User: The target is gastrotropin: MAFTGKYEFESEKNYDEFMKRLGLPDEVIERGRNFKIITEVQQDGENFTWSQSYSGGNIMSNKFTIGKECEMQTMGGKKFKATVKMEGGKVVADFPNYHQTSEVVGDKLVEISTIGDVTYERVSKRVA

The starting minibinder is: QDNMSPEGARLFLRLEDEVIAFAAKILYELAGRKEEDLTEEEREAYEADGKAFAMVLTEVLVNYVNEVMRERNQ

This is the structural model for those sequences.
């Protein structure tokens, strides 16, 4: 509904500091900057299908229901459980010392990831 | 529709395991804990949280693997 759409990467903020705080090698950081991720969201009430891809193929797809513990899966097939919330129009994933929000502002999907005191932002533009 | 070669997929899985372990380490260190002080149950819980966090890094890993595979095929 409000999130339903296909979004293409537009810009990011604080990528270098965020990835360096995570200890990633400079080579990996350089190669990952401005990655043209495509995010496709299908929202039906509280039910979400949230998918990511790029020009070279699919990355991952997860289904979740707001407020319910759901099984999630990494691209490598690693399973974990998470409860995703909706707060003030934002889709929120909250763990000890790790916080992520996703919000639609105009025609943009704004995703913010915070670990400790370091915050990364990614903005994608709705193209469909 | 995943176009990653078998070799690329194996590399990705190895790197993903490393990133999950690294993410878990960051999380317990932010909580003021040391690895040697964690019970097995606590370690497993931090690893589960590490999986959620590692998803933020997936595009970086995909791009890195693709670049490595491109270089090997030259």
């Amino acid at each position: 509904m409000a999130f339903t759409g296909k979004y293409e990467f537009e810009s990011e903020k604080n990528y270098d500091e965020f990835m360096k705080r995570l200890g990633l090698p400079d080579e990996v950081i350089e190669r990952g900057r401005n990655f043209k991720i495509i995010t496709e969201v299908q929202q039906d009430g509280e039910n979400f299908t949230w998918s990511q891809s790029y020009s070279g193929g699919n990355i991952m797809s997860n289904k979740f229901t707001i407020g319910k513990e759901c099984e999630m899966q990494t691209m490598g097939g690693k399973k974990f459980k998470a409860t995703v919330k909706m707060e003030g129009g934002k889709v929120v994933a909250d763990f000890p010392n790790y916080h992520q929000t996703s919000e639609v502002v105009g025609d943009k999907l704004v995703e913010i990831s915070t670990i400790g005191d370091v915050t990364y932002e990614r903005v994608s533009k709705r193209v469909a | 529709q995943d176009n990653m070669s078998p070799e690329g997929a194996r590399l990705f899985l190895r790197l993903e395991d490393e990133v999950i372990a690294f993410a878990a380490k960051i999380l317990y260190e932010l909580a003021g804990r040391k690895e040697e002080d964690l019970t097995e149950e606590e370690r497993e819980a931090y690893e589960a949280d590490g999986k959620a966090f590692a998803m933020v890094l997936t595009e970086v890993l995909v791009n890195y693997v693709n670049e490595v595979m491109r270089e090997r095929n030259q």

Reply: All structures and binding effects discussed here are predicted by computation, not measured.

User: Does p.Glu59Arg/p.Glu71Tyr bring about stronger binding than the starting baseline?

Reply: Binder Glu59 touches target Phe35 and forms a salt bridge with Arg122, while binder Glu71 pairs with target Arg31. Predicted binding weakens, so the baseline stays. No reliable pose emerges, but both mutations remove a negative charge beside a target arginine, a plausible cost.

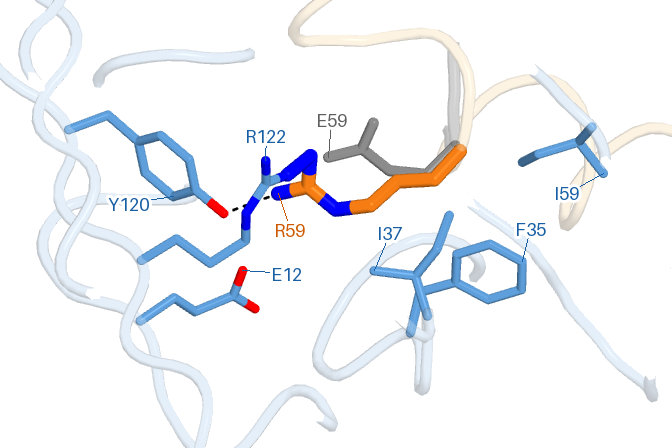
Mutation p.Glu59Arg near target Phe35 and Arg122, with the old side chain gray, the new one orange and target residues blue. Each close-up shows one of several predicted models, with close polar atoms joined by dashes; the text follows the consensus of the predictions, so the two can differ.

User: Would ordering p.Glu16Tyr/p.Asn63Trp give me a better binder?

Reply: Binder Glu16 hydrogen-bonds to target Thr74 and Gly76 and pairs with Lys78; binder Asn63 contacts target Arg31 and Phe35. The prediction is a far worse binder. Its placement is uncertain, so lost polar bonds and crowding by the rings are only possible causes.

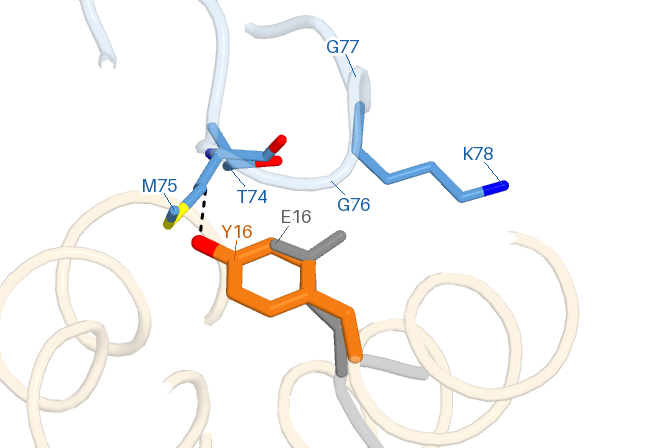
Mutation p.Glu16Tyr near target Thr74, Gly76 and Lys78.

User: Is p.Glu59Pro expected to enhance or reduce affinity?

Reply: Binder Glu59 lies against target Phe35 and pairs with Arg122. The mutation is expected to enhance affinity greatly, and this becomes the baseline. Pro59 nestles against target Phe35, Ile37 and Tyr54, and binder Val56 gains target Tyr120. Proline often strains a helix, but a compact nonpolar ring seems to suit this hydrophobic patch better than a long charged chain.

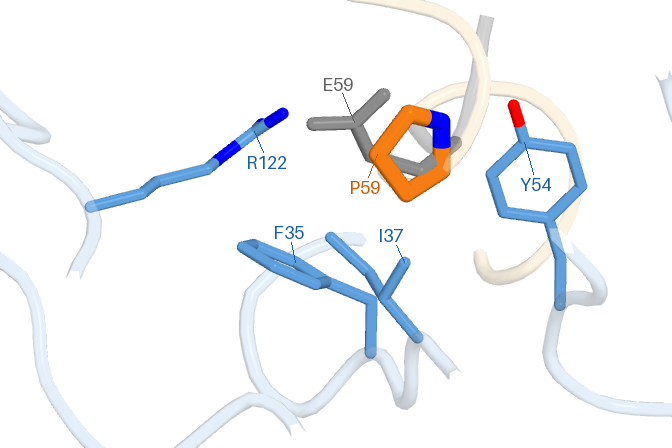
Mutation p.Glu59Pro among target Phe35, Ile37, Tyr54 and Arg122.

User: So if I introduce p.Phe22Arg/p.Phe53Ile, does binding go down?

Reply: Binder Phe22 touches target Leu22 and Gly23; binder Phe53 touches target Phe18, Leu22, Tyr98 and Ile115. Predicted binding goes up, and both mutations join the baseline. Arg22 keeps the same partners, and Ile53 keeps all but Phe18. Isoleucine may fit more easily, or arginine may tolerate solvent better, but their effects are not separated.

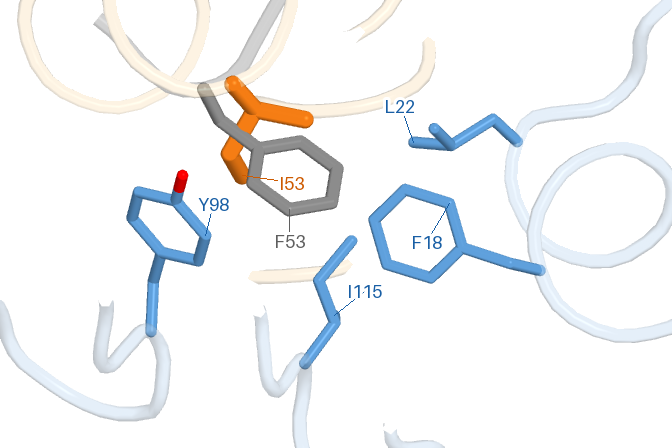
Mutation p.Phe53Ile among target Phe18, Leu22, Tyr98 and Ile115.

User: Does p.Glu67Ser strengthen binding?

Reply: Binder Glu67 only grazes target Arg31 in this baseline. Predicted binding is about the same, so Glu67 stays. Serine hydrogen-bonds to that arginine, but the added bonding brings no clear benefit.

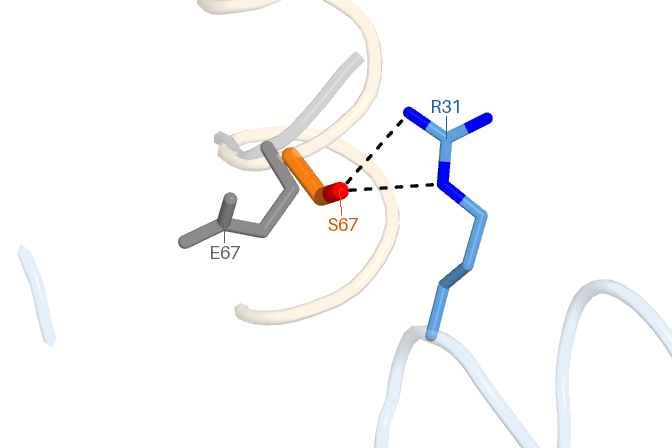
Mutation p.Glu67Ser beside target Arg31.

User: Would p.Asp2Ile/p.Asp49Gly give me a better binder than I have now?

Reply: Binder Asp2 brushes target Asn58, and binder Asp49 rests on target Phe95. A better binder is predicted, and it becomes the baseline. Ile2 meets target Met75, while binder Gln1 and Asn3 gain backbone hydrogen bonds to target Ile59 and Asn58. Gly49 makes little contact, and binder Glu16 loses its salt bridge. A better anchored N-terminus, less charge beside an aromatic ring, or both could account for the gain.

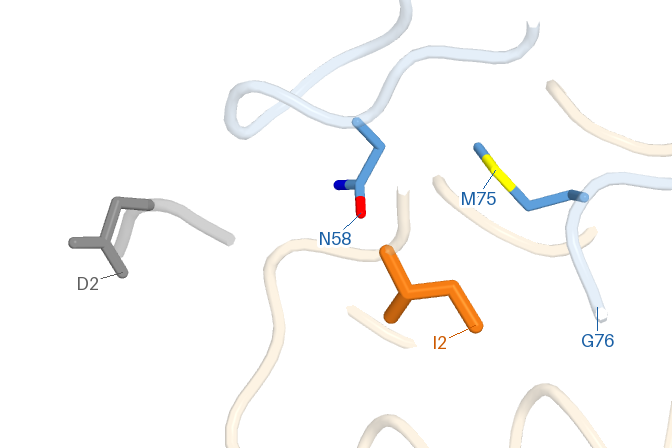
Mutation p.Asp2Ile near target Asn58 and Met75, with the old binder overlaid on the new pose.

User: Is p.Asn63Tyr/p.Tyr64Ile expected to be affinity-enhancing or affinity-reducing?

Reply: Binder Asn63 hydrogen-bonds to the target backbone at Gly32 and Arg33; binder Tyr64 bonds to target Glu27 and touches Val28 and Arg31. The pair is expected to be neither, and is not kept. Tyr63 lies against target Arg31, Asn34 and Phe35, and Ile64 against target Val28, Arg31 and Gly32. New packing may offset the lost hydrogen bonds.

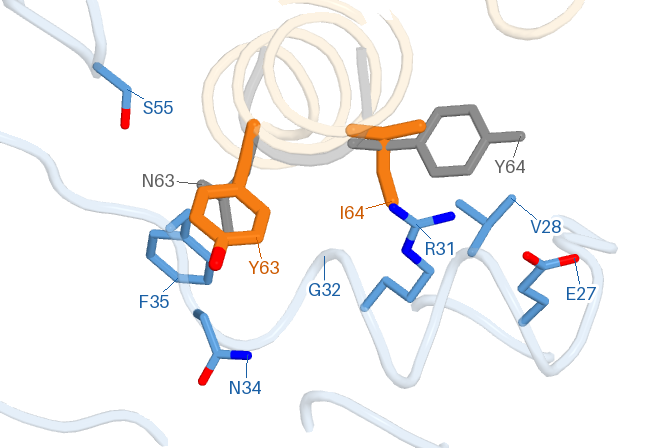
Mutations p.Asn63Tyr/p.Tyr64Ile near target Glu27, Arg31 and Phe35.

User: If I introduce p.Lys51Ala/p.Ala52Gln, does binding drop?

Reply: Binder Lys51 touches target Thr74, Lys78 and Phe80 and bonds to the Lys79 backbone; binder Ala52 faces target Phe80, Phe95 and Tyr98. Predicted binding holds steady, as does the baseline. Ala51 retains only Phe80, while Gln52 adds a hydrogen bond to target Gln100. Both effects may be small, or they may cancel.

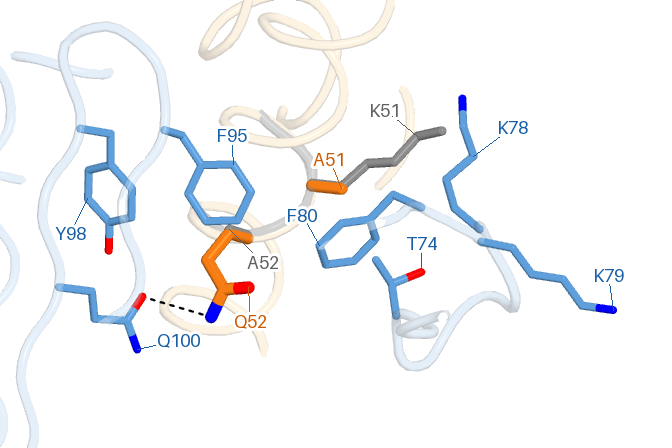
Mutations p.Lys51Ala/p.Ala52Gln near target Lys79, Phe80 and Gln100.

User: Does p.Asn63Gln/p.Asn66Glu bind more strongly than the baseline?

Reply: Both binder asparagines bond to target backbone, Asn63 at Gly32 and Arg33, Asn66 at Ser55. Computed binding matches the baseline, which stays. Gln63 loses its bonds but touches target Gly32, Asn34 and Phe35, while Glu66 bonds to target Ser55 and Gly56, apparently an even trade.

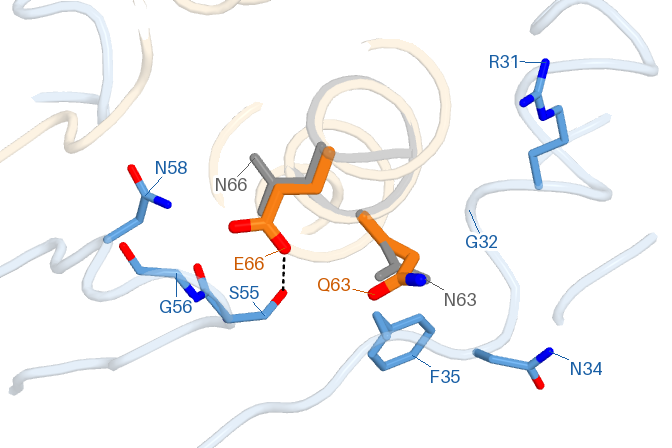
Mutations p.Asn63Gln/p.Asn66Glu near target Gly32, Phe35 and Ser55.

User: Would ordering p.Tyr46Pro/p.Ile53Trp get me a better binder?

Reply: Binder Tyr46 rests on target Pro96, and binder Ile53 on target Leu22, Tyr98 and Ile115. A worse binder is predicted, so neither mutation is kept. Pro46 hardly reaches Pro96. Trp53 adds target Phe18 and Arg21, but binder Leu27 loses its hydrogen bond to target Asn97, and binder Leu30 loses target Ile115. Tryptophan may push its neighbors away, or proline may disturb the helix here.

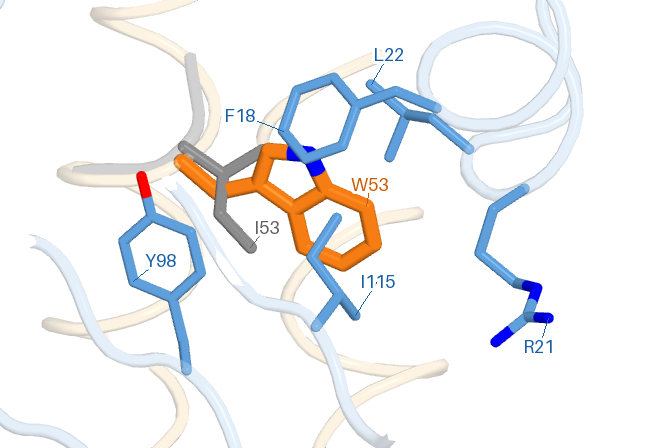
Mutation p.Ile53Trp among target Phe18, Arg21, Leu22 and Tyr98.

User: Should I expect p.Ile2Leu/p.Asn66Glu to enhance or reduce affinity?

Reply: Binder Ile2 touches target Met75, and binder Asn66 bonds to target Ser55. Expect neither; the baseline stands. Leu2 keeps the methionine contact, suggesting that either aliphatic residue serves. Glu66 again bonds to target Ser55 and Gly56.

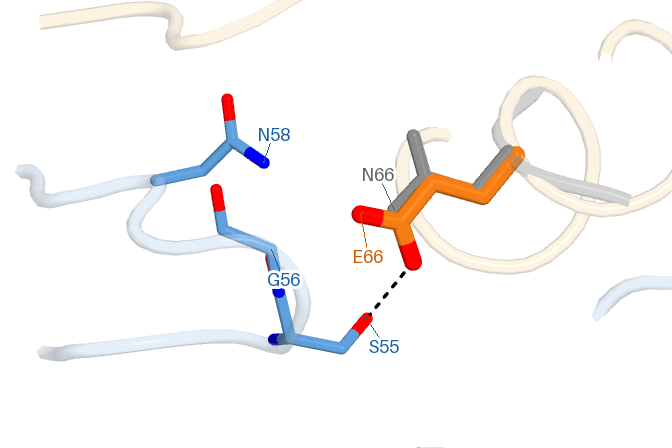
Mutation p.Asn66Glu near target Ser55, Gly56 and Asn58.

User: So with p.Leu57Val/p.Asn63Gln, does binding go down?

Reply: Binder Leu57 sits against target Phe18, Met19, Leu22 and Leu24; binder Asn63 bonds to target Gly32 and Arg33. Modelled binding holds steady, and the baseline remains. The shorter Val57 makes only faint contact, while Gln63 bonds to target Ser55. The contacts do not clearly explain why the lost packing is tolerated.

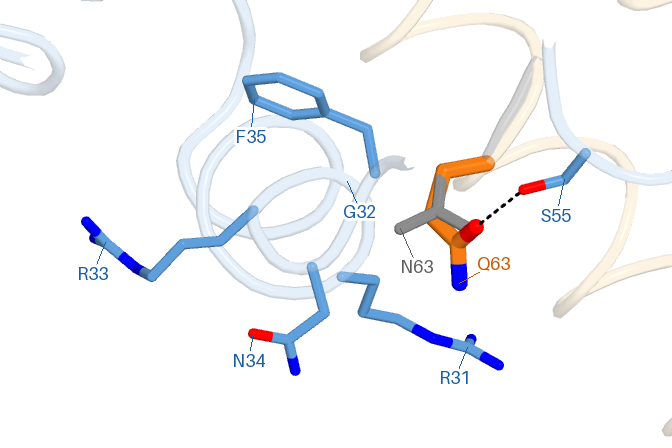
Mutation p.Asn63Gln near target Gly32, Phe35 and Ser55.

User: Does p.Leu13Asn bring about stronger binding?

Reply: Binder Leu13 leans on target Gly76. Predicted binding matches the baseline, so leucine stays. Asn13 scarcely reaches the glycine, suggesting that this contact contributes little.

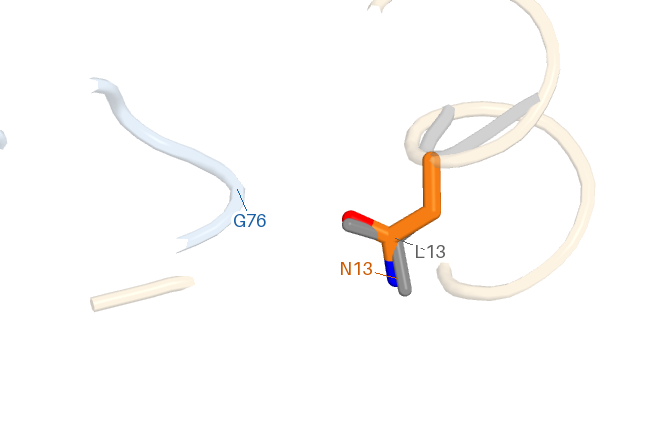
Mutation p.Leu13Asn beside target Gly76.

User: Would p.Val62Trp/p.Glu67Asp be a better binder to order?

Reply: Binder Val62 touches target Tyr54 and Asn58, and binder Glu67 now pairs with target Arg31. An equivalent binder is predicted, leaving the baseline unchanged. Asp67 keeps the salt bridge. Trp62 adds target Met75 and a bond to Ser55, but binder Gln1 and Ile2 lose their holds on target Ile59 and Met75, possibly offsetting that.

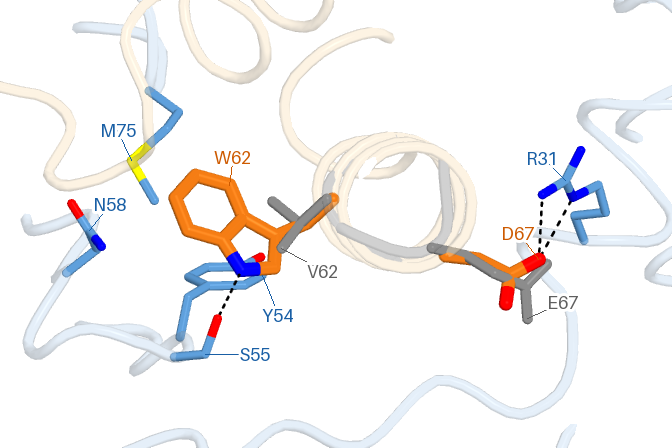
Mutations p.Val62Trp/p.Glu67Asp near target Arg31, Tyr54 and Met75.

User: Is p.Ala52Gln/p.Glu67Ser expected to raise or lower affinity?

Reply: Binder Ala52 faces target Phe80, Phe95 and Tyr98, and binder Glu67 pairs with target Arg31. It is expected to do neither, so the baseline stays. Gln52 again bonds to target Gln100, and hydrogen bonds from Ser67 may stand in for the salt bridge.

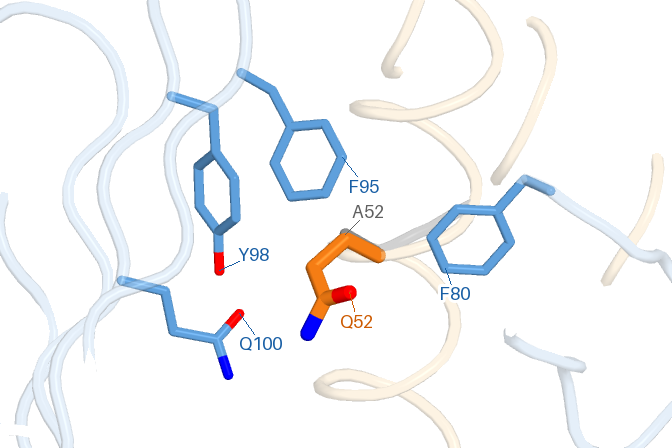
Mutation p.Ala52Gln among target Phe80, Phe95, Tyr98 and Gln100.

User: If I make p.Ile53Val/p.Thr58Val, does binding fall?

Reply: Binder Ile53 contacts target Leu22, Tyr98 and Ile115; binder Thr58 contacts target Tyr54 and Met75. Predicted binding holds level, and the baseline stands. Both valines keep those partners, and Val58 adds target Met60. The similar branched shapes probably preserve the fit.

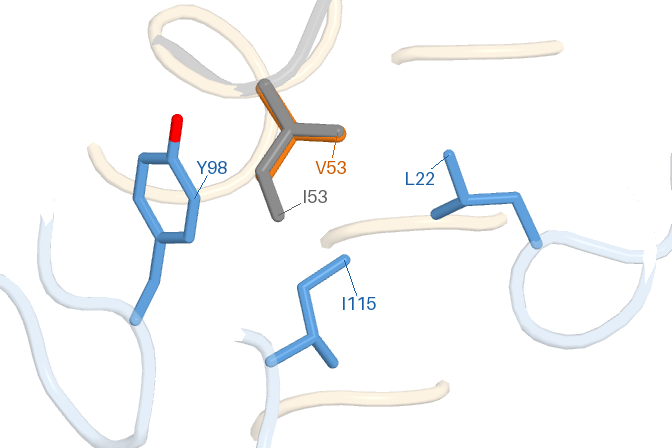
Mutation p.Ile53Val among target Leu22, Tyr98 and Ile115.

User: Does p.Arg22Glu/p.Ile53Leu result in stronger binding?

Reply: Binder Arg22 lies on target Leu22 and Gly23, and binder Ile53 on target Leu22, Tyr98 and Ile115. Computed binding matches the baseline, which is retained. Leu53 keeps the same partners, while Glu22 only skims the target. Positive charge at binder position 22 therefore seems unnecessary.

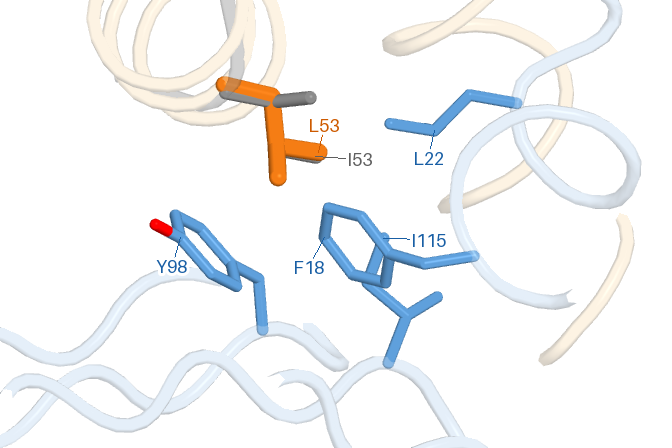
Mutation p.Ile53Leu among target Phe18, Leu22, Tyr98 and Ile115.

User: Would ordering p.Lys51Ala/p.Leu57Val improve on what I have?

Reply: Binder Lys51 contacts target Thr74, Lys78, Lys79 and Phe80; binder Leu57 contacts target Phe18, Met19, Leu22 and Leu24. The prediction is an equivalent binder, so nothing is carried forward. Ala51 keeps only Phe80, and Val57 just brushes Met19 and Leu22. New contacts from binder Met4 and Val62 to target Asn58 and Met75 may compensate.

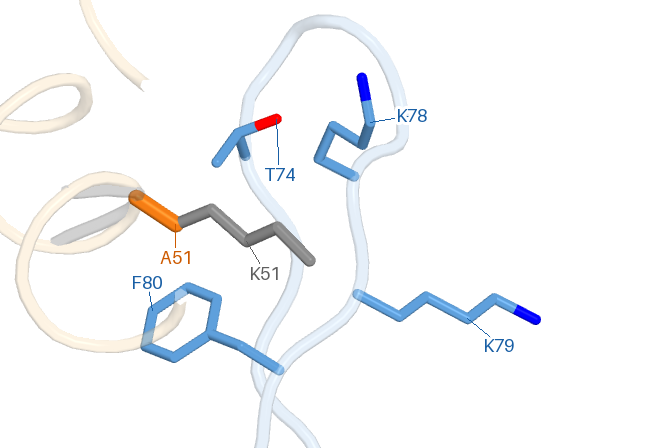
Mutation p.Lys51Ala near target Thr74, Lys78, Lys79 and Phe80.

User: Which design comes out best, and what does this target want?

Reply: The best carries p.Asp2Ile/p.Phe22Arg/p.Asp49Gly/p.Phe53Ile/p.Glu59Pro and is predicted to bind far better than the start, with a confidently modelled interface: QINMSPEGARLFLRLEDEVIARAAKILYELAGRKEEDLTEEEREAYEAGGKAIAMVLTPVLVNYVNEVMRERNQ

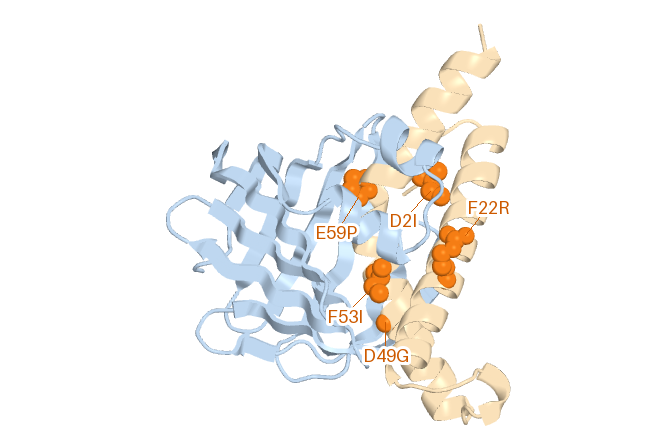
The final complex, with the target pale blue, the binder pale orange and side chains that differ from the start as orange spheres.

The predictions most clearly favor proline at binder position 59, against target Phe35, Ile37 and Tyr54. On the evidence of paired mutations, they also favor isoleucine, valine or leucine at 53, facing target Leu22, Tyr98 and Ile115, and isoleucine or leucine at 2, on target Met75. Binder Arg22 and Gly49 accompany gains, but their own shares are unknown.

Binder Glu16 bonds to target Thr74 through Gly76, and binder Glu71 pairs with target Arg31. Both seem worth keeping, though neither is changed alone. Binder positions 13, 51, 52, 57, 58, 62, 64, 66 and 67 tolerate the substitutions tried, and extra hydrogen bonds there bring no evident gain.

The predictions disfavor the binder combinations Arg59 with Tyr71, Tyr16 with Trp63, and Pro46 with Trp53. Overall, they favor compact nonpolar side chains against the target's hydrophobic patches, with acidic partners retained near target Arg31 and Lys78.